The target is the Retrotransposon Copia-like N-terminal domain-containing protein from mimosoid clade, possibly shown here as just one domain.
Target sequence: MASDSTSAQTQQTSTQTQPTTSPSIASAIPIPSTDLSSPYYIHPNENPALVLVAPPLDGQNYHGWARAMRMALLSKNKLQFVDGSLLPPPSSDPIFPIWQRCNNLVQGWLMRSISPTIAMSILWFDTAHEIWNDLRSRFS
Starting binder, a 65-residue minibinder and the first parent sequence: DDDDDDEEEEEILKELEELIYKVFFEIRYNKPKPPDKKLMKKAEKLLKKYEKLKKKKKKKKKKKK

Structure prediction before any mutation:
Amino acid sequence: MASDSTSAQTQQTSTQTQPTTSPSIASAIPIPSTDLSSPYYIHPNENPALVLVAPPLDGQNYHGWARAMRMALLSKNKLQFVDGSLLPPPSSDPIFPIWQRCNNLVQGWLMRSISPTIAMSILWFDTAHEIWNDLRSRFS
Amino acid sequence: DDDDDDEEEEEILKELEELIYKVFFEIRYNKPKPPDKKLMKKAEKLLKKYEKLKKKKKKKKKKKK
Repeated sequence: MASDSTSAQTQQTSTQTQPTTSPSIASAIPIPSTDLSSPYYIHPNENPALVLVAPPLDGQNYHGWARAMRMALLSKNKLQFVDGSLLPPPSSDPIFPIWQRCNNLVQGWLMRSISPTIAMSILWFDTAHEIWNDLRSRFS
Repeated sequence: DDDDDDEEEEEILKELEELIYKVFFEIRYNKPKPPDKKLMKKAEKLLKKYEKLKKKKKKKKKKKK
């Protein structure tokens, strides 16, 4: 702790070491996990065990399941973790733990809406995007 | 007959889901350590049992036609 990180708390402008209040912060670099509009935001009451789609994916209902799952993920502001628009950052990036927490959440939701036979086959994918693509490739 | 198979299937499914989530958790939070081999074997055995029951249920439906 170099004398410290707190050089920024000097004022309400400690965040301002960078900002005028609104324009530069709002437009340039949102704080990912605390910004309600961010795909990285997770509501404090979020339920990682929630079943987003029923009946679960069983190999015969892919198109109805996929449509419902896309809509559910959109309502959770997490569709970007499966559609390829929000790729994993490098593991050295400070955002990586935040991204990883969201990716794990989305993977968990997918797992809970998939039949056990299929769920066993996708346990080892690192990303929700990979799971999504695998399911589309096998069942569409 | 079908009701008994449905109850057994539901019981196996519930146990299998619990095991799958336990393995899912271990994979994500116990890196670099691999998942417990006993847990993986138990999940695989239970999956095979579930698949056999589904095949048995499918055969019964064909015979009833």
Every structure and every change in binding described here is computed by a model that scores predicted interfaces; none of it is measured.

Q: The binder's I27 sits on helix 1 and rests against the target's L123 and W124. Does I27L strengthen or weaken the predicted complex with the target?

A: It does neither, according to the prediction, so the parent sequence keeps I27. The new L27 leans on the same two target residues. Leucine and isoleucine are equally greasy and the same size, which probably explains why this hydrophobic patch accepts either.

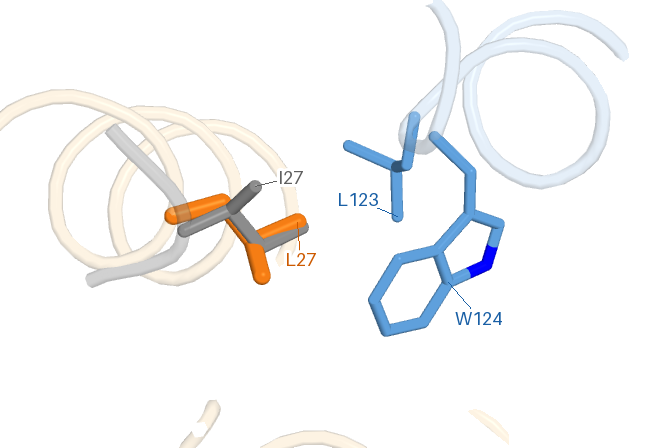
Close-up of I27L beside the target's L123 and W124, with the old side chain in gray, the new one in orange and the target's residues in blue. In every panel, a dashed line is a polar contact in that particular model; the text goes by what most predictions agree on, which may be fewer bonds.

Q: Two substitutions on helix 1 arrive together, D3E+Y21F. The binder's D3 has no steady contact with the target, while Y21 lies against the target's R112. What's the effect of the pair on predicted binding?

A: Positive. The double variant becomes the new parent sequence. E3 still touches nothing steadily, but F21 now packs against the target's A49, G108 and M111 as well as R112. Losing the polar hydroxyl plausibly suits this largely nonpolar surface. The contacts point to Y21F as the source of the gain, though the two substitutions are not tested apart.

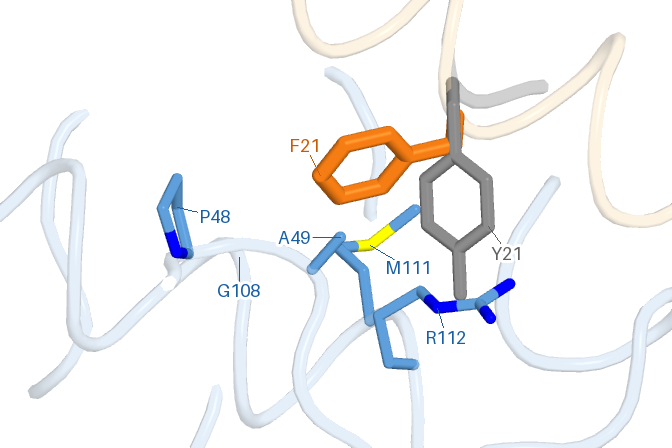
Close-up of Y21F with the target's P48, A49, G108, M111 and R112.

Q: Back at position 27, the parent's isoleucine still covers the target's L123 and W124. Is I27V expected to increase the affinity of the binder for the target?

A: No; a decrease is expected, and I27 stays. The model gives no trustworthy placement for V27, so its contacts can't be read. Valine is one carbon smaller than isoleucine or leucine, and the likely reason is that it fills less of the space beside L123 and W124.

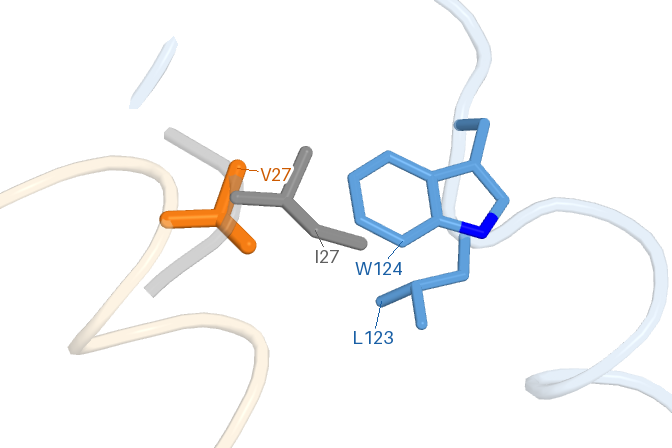
Close-up of I27V with the target's L123 and W124.

Q: The next design is I20M+A43G. In the parent sequence, I20 on helix 1 touches the target's P116 and M120, and A43 on helix 2 touches M120 too. When you have a moment, I would like to know how this variant compares with the parent in its predicted affinity for the target.

A: It falls short of the parent sequence, which is kept. Neither new side chain is placed with confidence, so the contacts don't explain the drop. Glycine does remove a small nonpolar side chain and tends to loosen helices, which may contribute, but the two substitutions can't be separated here.

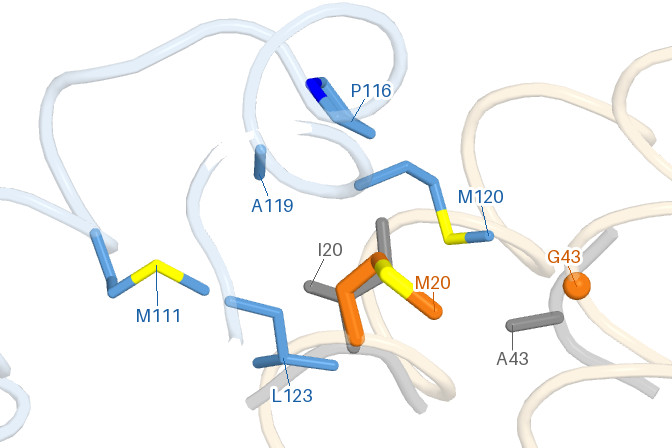
Close-up of I20M+A43G with the target's M111, P116, A119, M120 and L123.

Q: On helix 1, the binder's E17 makes only slight contact with the target's R112 and P116. In a hypothetical where the parent sequence acquires E17I, which direction would predicted binding move?

A: Downward, most likely, so E17 remains. The model can't position I17 reliably. A plausible reason is charge: glutamate is negative and sits near a positive arginine, and isoleucine gives up that attraction, even a loose one.

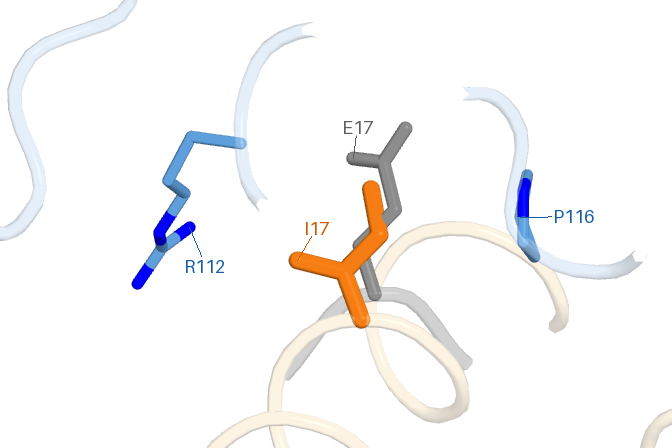
Close-up of E17I with the target's R112 and P116.

Q: Now F21R+E51N. The parent's F21, on helix 1, packs against the target's A49, G108, M111 and R112; E51, on helix 2, hydrogen-bonds to the target's T117. Does the pair strengthen or weaken the predicted complex?

A: It does neither, and the parent sequence is unchanged. R21 keeps M111 and R112 but loses A49 and G108, and its positive charge lies close to that of R112. N51 has no steady contact with the target. Elsewhere, the binder's I20 gains M111 and A119, and F24 gains L123. These gains may offset the losses, but the pair doesn't show what either substitution does alone.

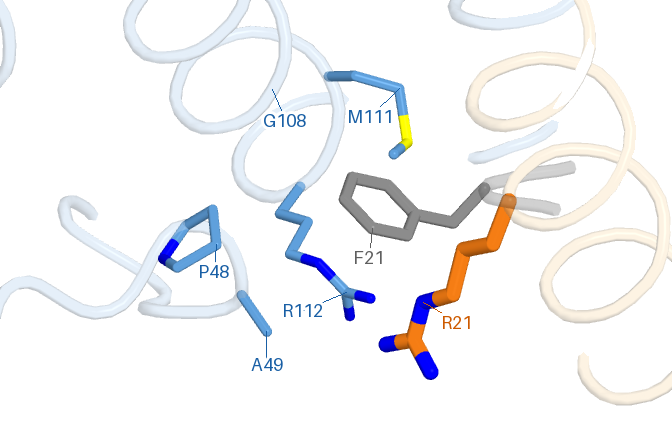
Close-up of F21R with the target's P48, A49, G108, M111 and R112.

Q: The binder's L16, on helix 1, packs against the target's P116. What's the effect of L16M on predicted binding to the target?

A: Negative. The parent sequence keeps L16. Oddly, M16 touches more of the target than leucine did, reaching T117 as well as P116, and the binder's E17 forms a salt bridge with R112. On the other side of the ledger, A43 loses M120 and E51 loses its hydrogen bond to T117. Those losses on helix 2 may matter, but the contacts don't settle the question.

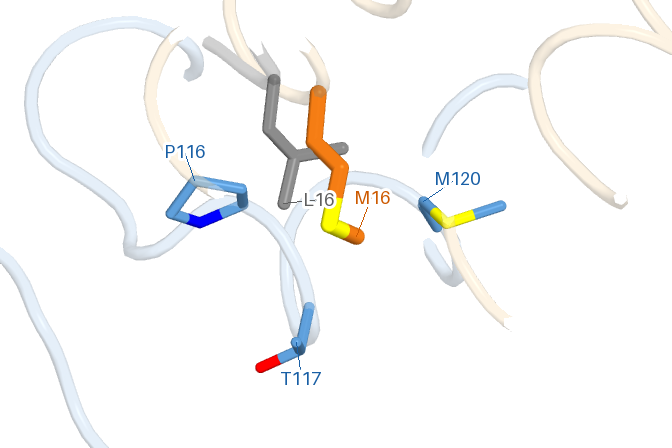
Close-up of L16M with the target's P116, T117 and M120.

Q: Near the end of helix 1, the binder's R28 is busy: it hydrogen-bonds to the target's N104 and to the backbone of D126, and it packs against D126 while forming a salt bridge with it. Is R28N expected to increase the affinity of the binder for the target?

A: No; a decrease is expected, and R28 stays. N28 has no dependable modelled position. Asparagine is polar but shorter than arginine and uncharged, so it probably can't replace a long, positive side chain beside the acidic D126.

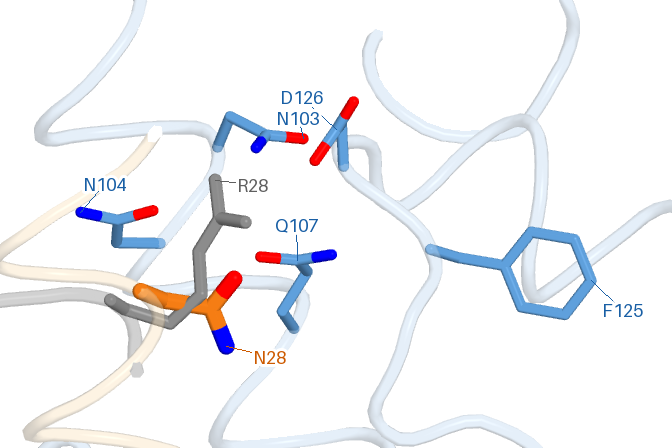
Close-up of R28N with the target's N103, N104, Q107, F125 and D126.

Q: On helix 2, the parent's L47 packs against the target's P116 and T117. How does the L47I variant compare with the parent sequence in its predicted affinity for the target?

A: It falls short, and L47 is retained. The model is unsure where I47 goes, so there are no new contacts to compare. The two side chains match in size and greasiness and differ only in where they branch, which hints that shape counts at this spot.

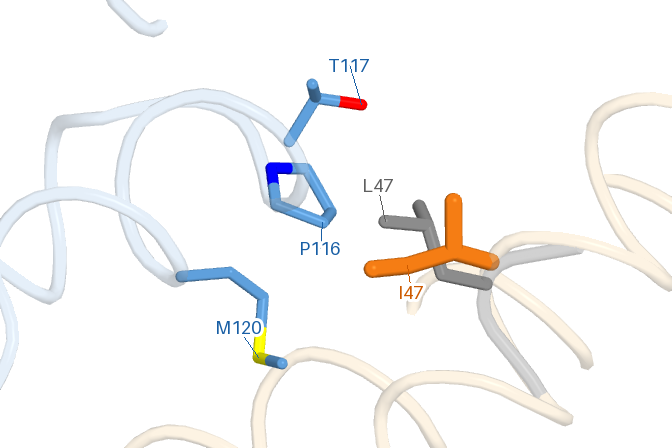
Close-up of L47I, with the variant laid onto the earlier design's pose, beside the target's P116, T117 and M120.

Q: Position 17 again, where the parent's glutamate lightly touches the target's R112 and P116. If the parent sequence acquires E17D, which direction would predicted binding move?

A: Probably nowhere; it stays flat, and E17 is kept. D17 packs against R112 and forms a salt bridge with it. Aspartate is shorter but still negative, so the likely reading is that keeping the acid preserves binding, while the clearer salt bridge adds no predicted advantage.

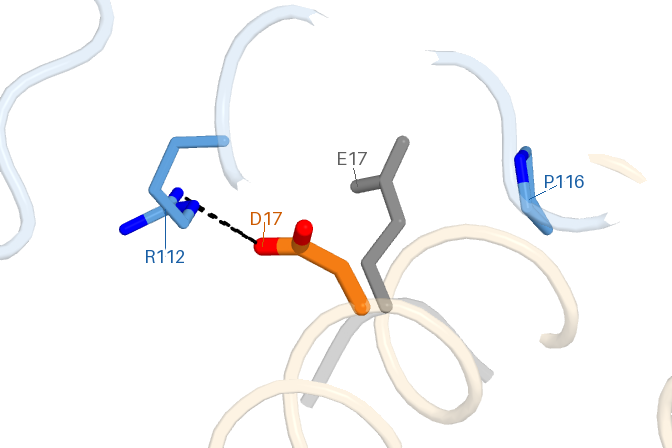
Close-up of E17D with the target's R112 and P116.

Q: Next comes F24T+L47F. The parent's F24, on helix 1, packs against the target's Q107, G108 and M111, and L47, on helix 2, against P116 and T117. Does the pair strengthen or weaken the predicted complex?

A: It weakens it, so neither substitution is carried forward. Neither T24 nor F47 has a placement worth trusting. Threonine is much smaller than phenylalanine and has no aromatic ring, so lost packing at position 24 is a reasonable suspicion. How much L47F contributes is unknown.

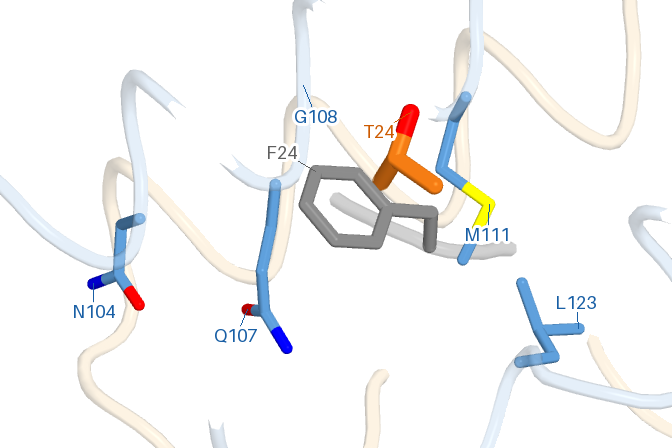
Close-up of F24T with the target's N104, Q107, G108, M111 and L123.

Q: Position 24 also has a single-substitution design, F24W, starting from the same phenylalanine against the target's Q107, G108 and M111. What's the effect on predicted binding?

A: Positive, and by a large margin. F24W joins the parent sequence. W24 keeps all three contacts, adds packing against the target's N104 and forms a hydrogen bond to Q107. The binder's F21 also picks up P48. Tryptophan is a larger aromatic that can also hydrogen-bond, which probably suits a surface mixing nonpolar and polar residues.

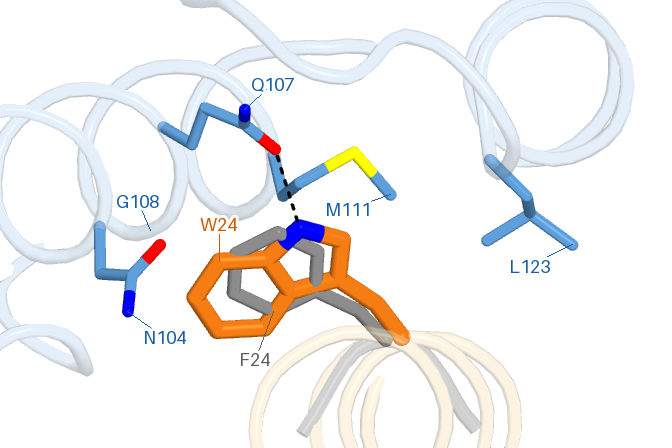
Close-up of F24W with the target's N104, Q107, G108, M111 and L123.

Q: The parent's L16 still rests on the target's P116. Is L16I expected to increase the affinity of the binder for the target?

A: No; a large decrease is expected, and L16 stays. I16 still packs against P116, so its own contact doesn't explain the size of the drop. Elsewhere, L47 loses the target's M120 and E51 loses its hydrogen bond to T117. Perhaps the different branching of isoleucine disturbs how the helices sit, but that is only an inference.

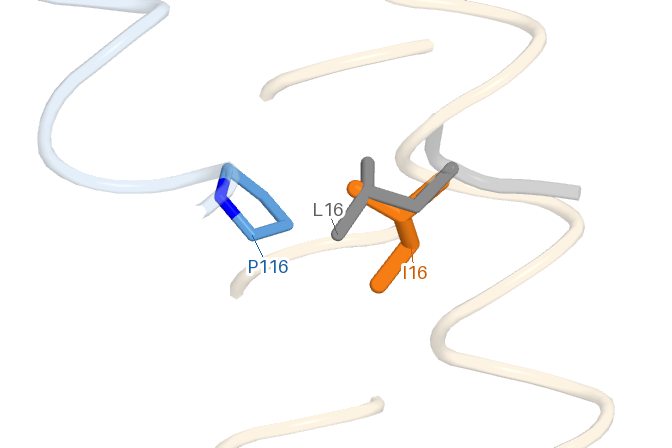
Close-up of L16I with the target's P116.

Q: At position 17, the parent's glutamate lies lightly against the target's R112 and P116. I would like to know how the E17A variant compares with the parent sequence in its predicted affinity for the target.

A: It falls short of the parent sequence, which keeps E17. A17 packs against P116 but has no charge to offer R112, a likely part of the cost. The surroundings shift as well: the binder's Y50 gains T117, while L13 and I20 lose P116 and A43 loses M120.

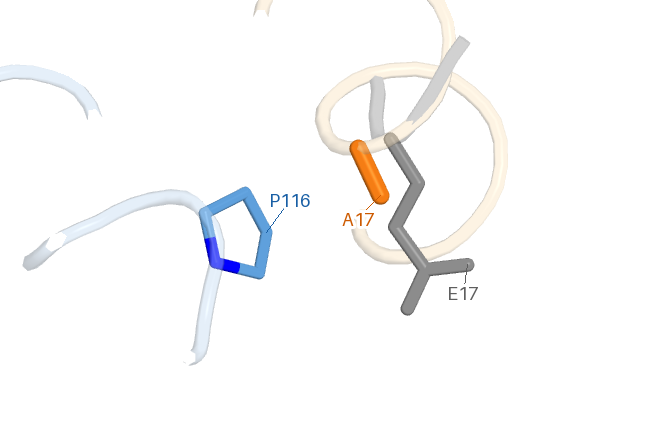
Close-up of E17A with the target's P116.

Q: I20S+R28K changes two helix 1 residues. The parent's I20 packs against the target's P116, A119 and M120. R28 hydrogen-bonds to N104 and to the backbone of D126, packs against Q107 and D126, and forms a salt bridge with D126. Which direction would predicted binding move?

A: Upward, most likely, and the pair enters the parent sequence. S20 keeps only M120. K28 packs against N104 and hydrogen-bonds to Q107 and to the backbone of F125, without the salt bridge to D126. The binder's L16 gains T117 and M120, and E17 gains a salt bridge with R112, while L13 and L47 lose P116 and E51 loses its hydrogen bond to T117. Lysine keeps a long, positive side chain, which may be why position 28 tolerates it. The contacts don't show which substitution brings the gain.

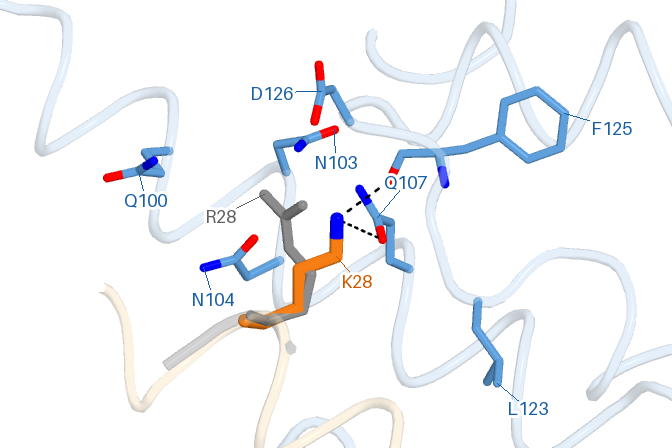
Close-up of R28K with the target's Q100, N103, N104, Q107, L123, F125 and D126.

Q: Consider Y29I+A43G. The parent's Y29, at the end of helix 1, packs against the target's N104, and A43, on helix 2, against M120. Does the pair strengthen or weaken the predicted complex?

A: It weakens it by a large margin, so the parent sequence stands. I29 has no steady contact with the target, and G43 only grazes M120. The binder's V23 gains L123 and K31 gains a salt bridge with D126, yet L16 loses P116 and T117, and F21 loses P48. Losing the tyrosine's aromatic ring and the alanine's methyl group may both hurt, but their shares are unknown.

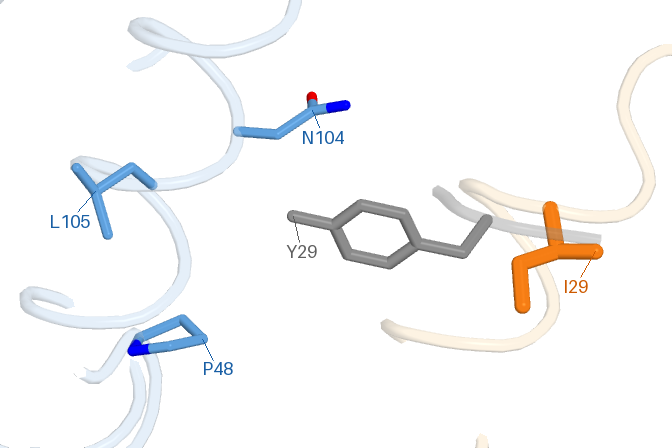
Close-up of Y29I with the target's P48, N104 and L105.

The best design overall is therefore the I20S+R28K variant, which also carries D3E, Y21F and F24W. Its predicted binding is far better than that of the starting binder.
Final binder: DDEDDDEEEEEILKELEELSFKVWFEIKYNKPKPPDKKLMKKAEKLLKKYEKLKKKKKKKKKKKK

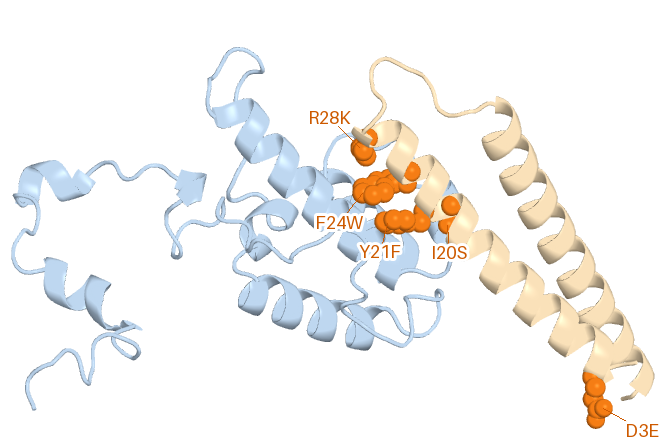
The whole final complex, with the target in pale blue, the binder in pale orange and the side chains that differ from the start as orange spheres.

Q: What does this target want from a binder?

A: The predictions favor a helix 1 that carries most of the interface, with helix 2 supporting it. The clearest single preference is a large aromatic at position 24: tryptophan, against the target's N104, Q107, G108 and M111, is far ahead of phenylalanine. Position 21 appears to suit phenylalanine against P48, A49, G108, M111 and R112, although arginine holds level when paired with E51N.

Position 27 wants a full-sized nonpolar side chain against L123 and W124. Isoleucine and leucine are predicted equals, and valine is worse. Position 16 favors leucine specifically, since methionine and isoleucine both lose ground even while touching P116. Leucine is also the safer choice at 47, where isoleucine is worse alone and phenylalanine is worse alongside F24T.

Position 17 calls for a negative charge near R112: glutamate and aspartate are level, while alanine and isoleucine fall behind. Position 28 calls for a long, positive side chain near N104, Q107 and the F125–D126 loop. Arginine and lysine both serve, and asparagine doesn't.

Other lessons are less certain. Serine at 20 is compatible with the best design, but its own effect is never isolated from R28K. Tyrosine at 29 and alanine at 43 look worth keeping, because both designs with A43G do worse and one of them also loses Y29, yet neither position is tested alone.

What to avoid, by these predictions, is trimming the nonpolar side chain at 27, removing the acid at 17 or the positive charge at 28, and assuming that leucine can be swapped freely for a similar residue. Counting contacts is not enough either: L16M touches more of the target at its own position and is still predicted to bind less well.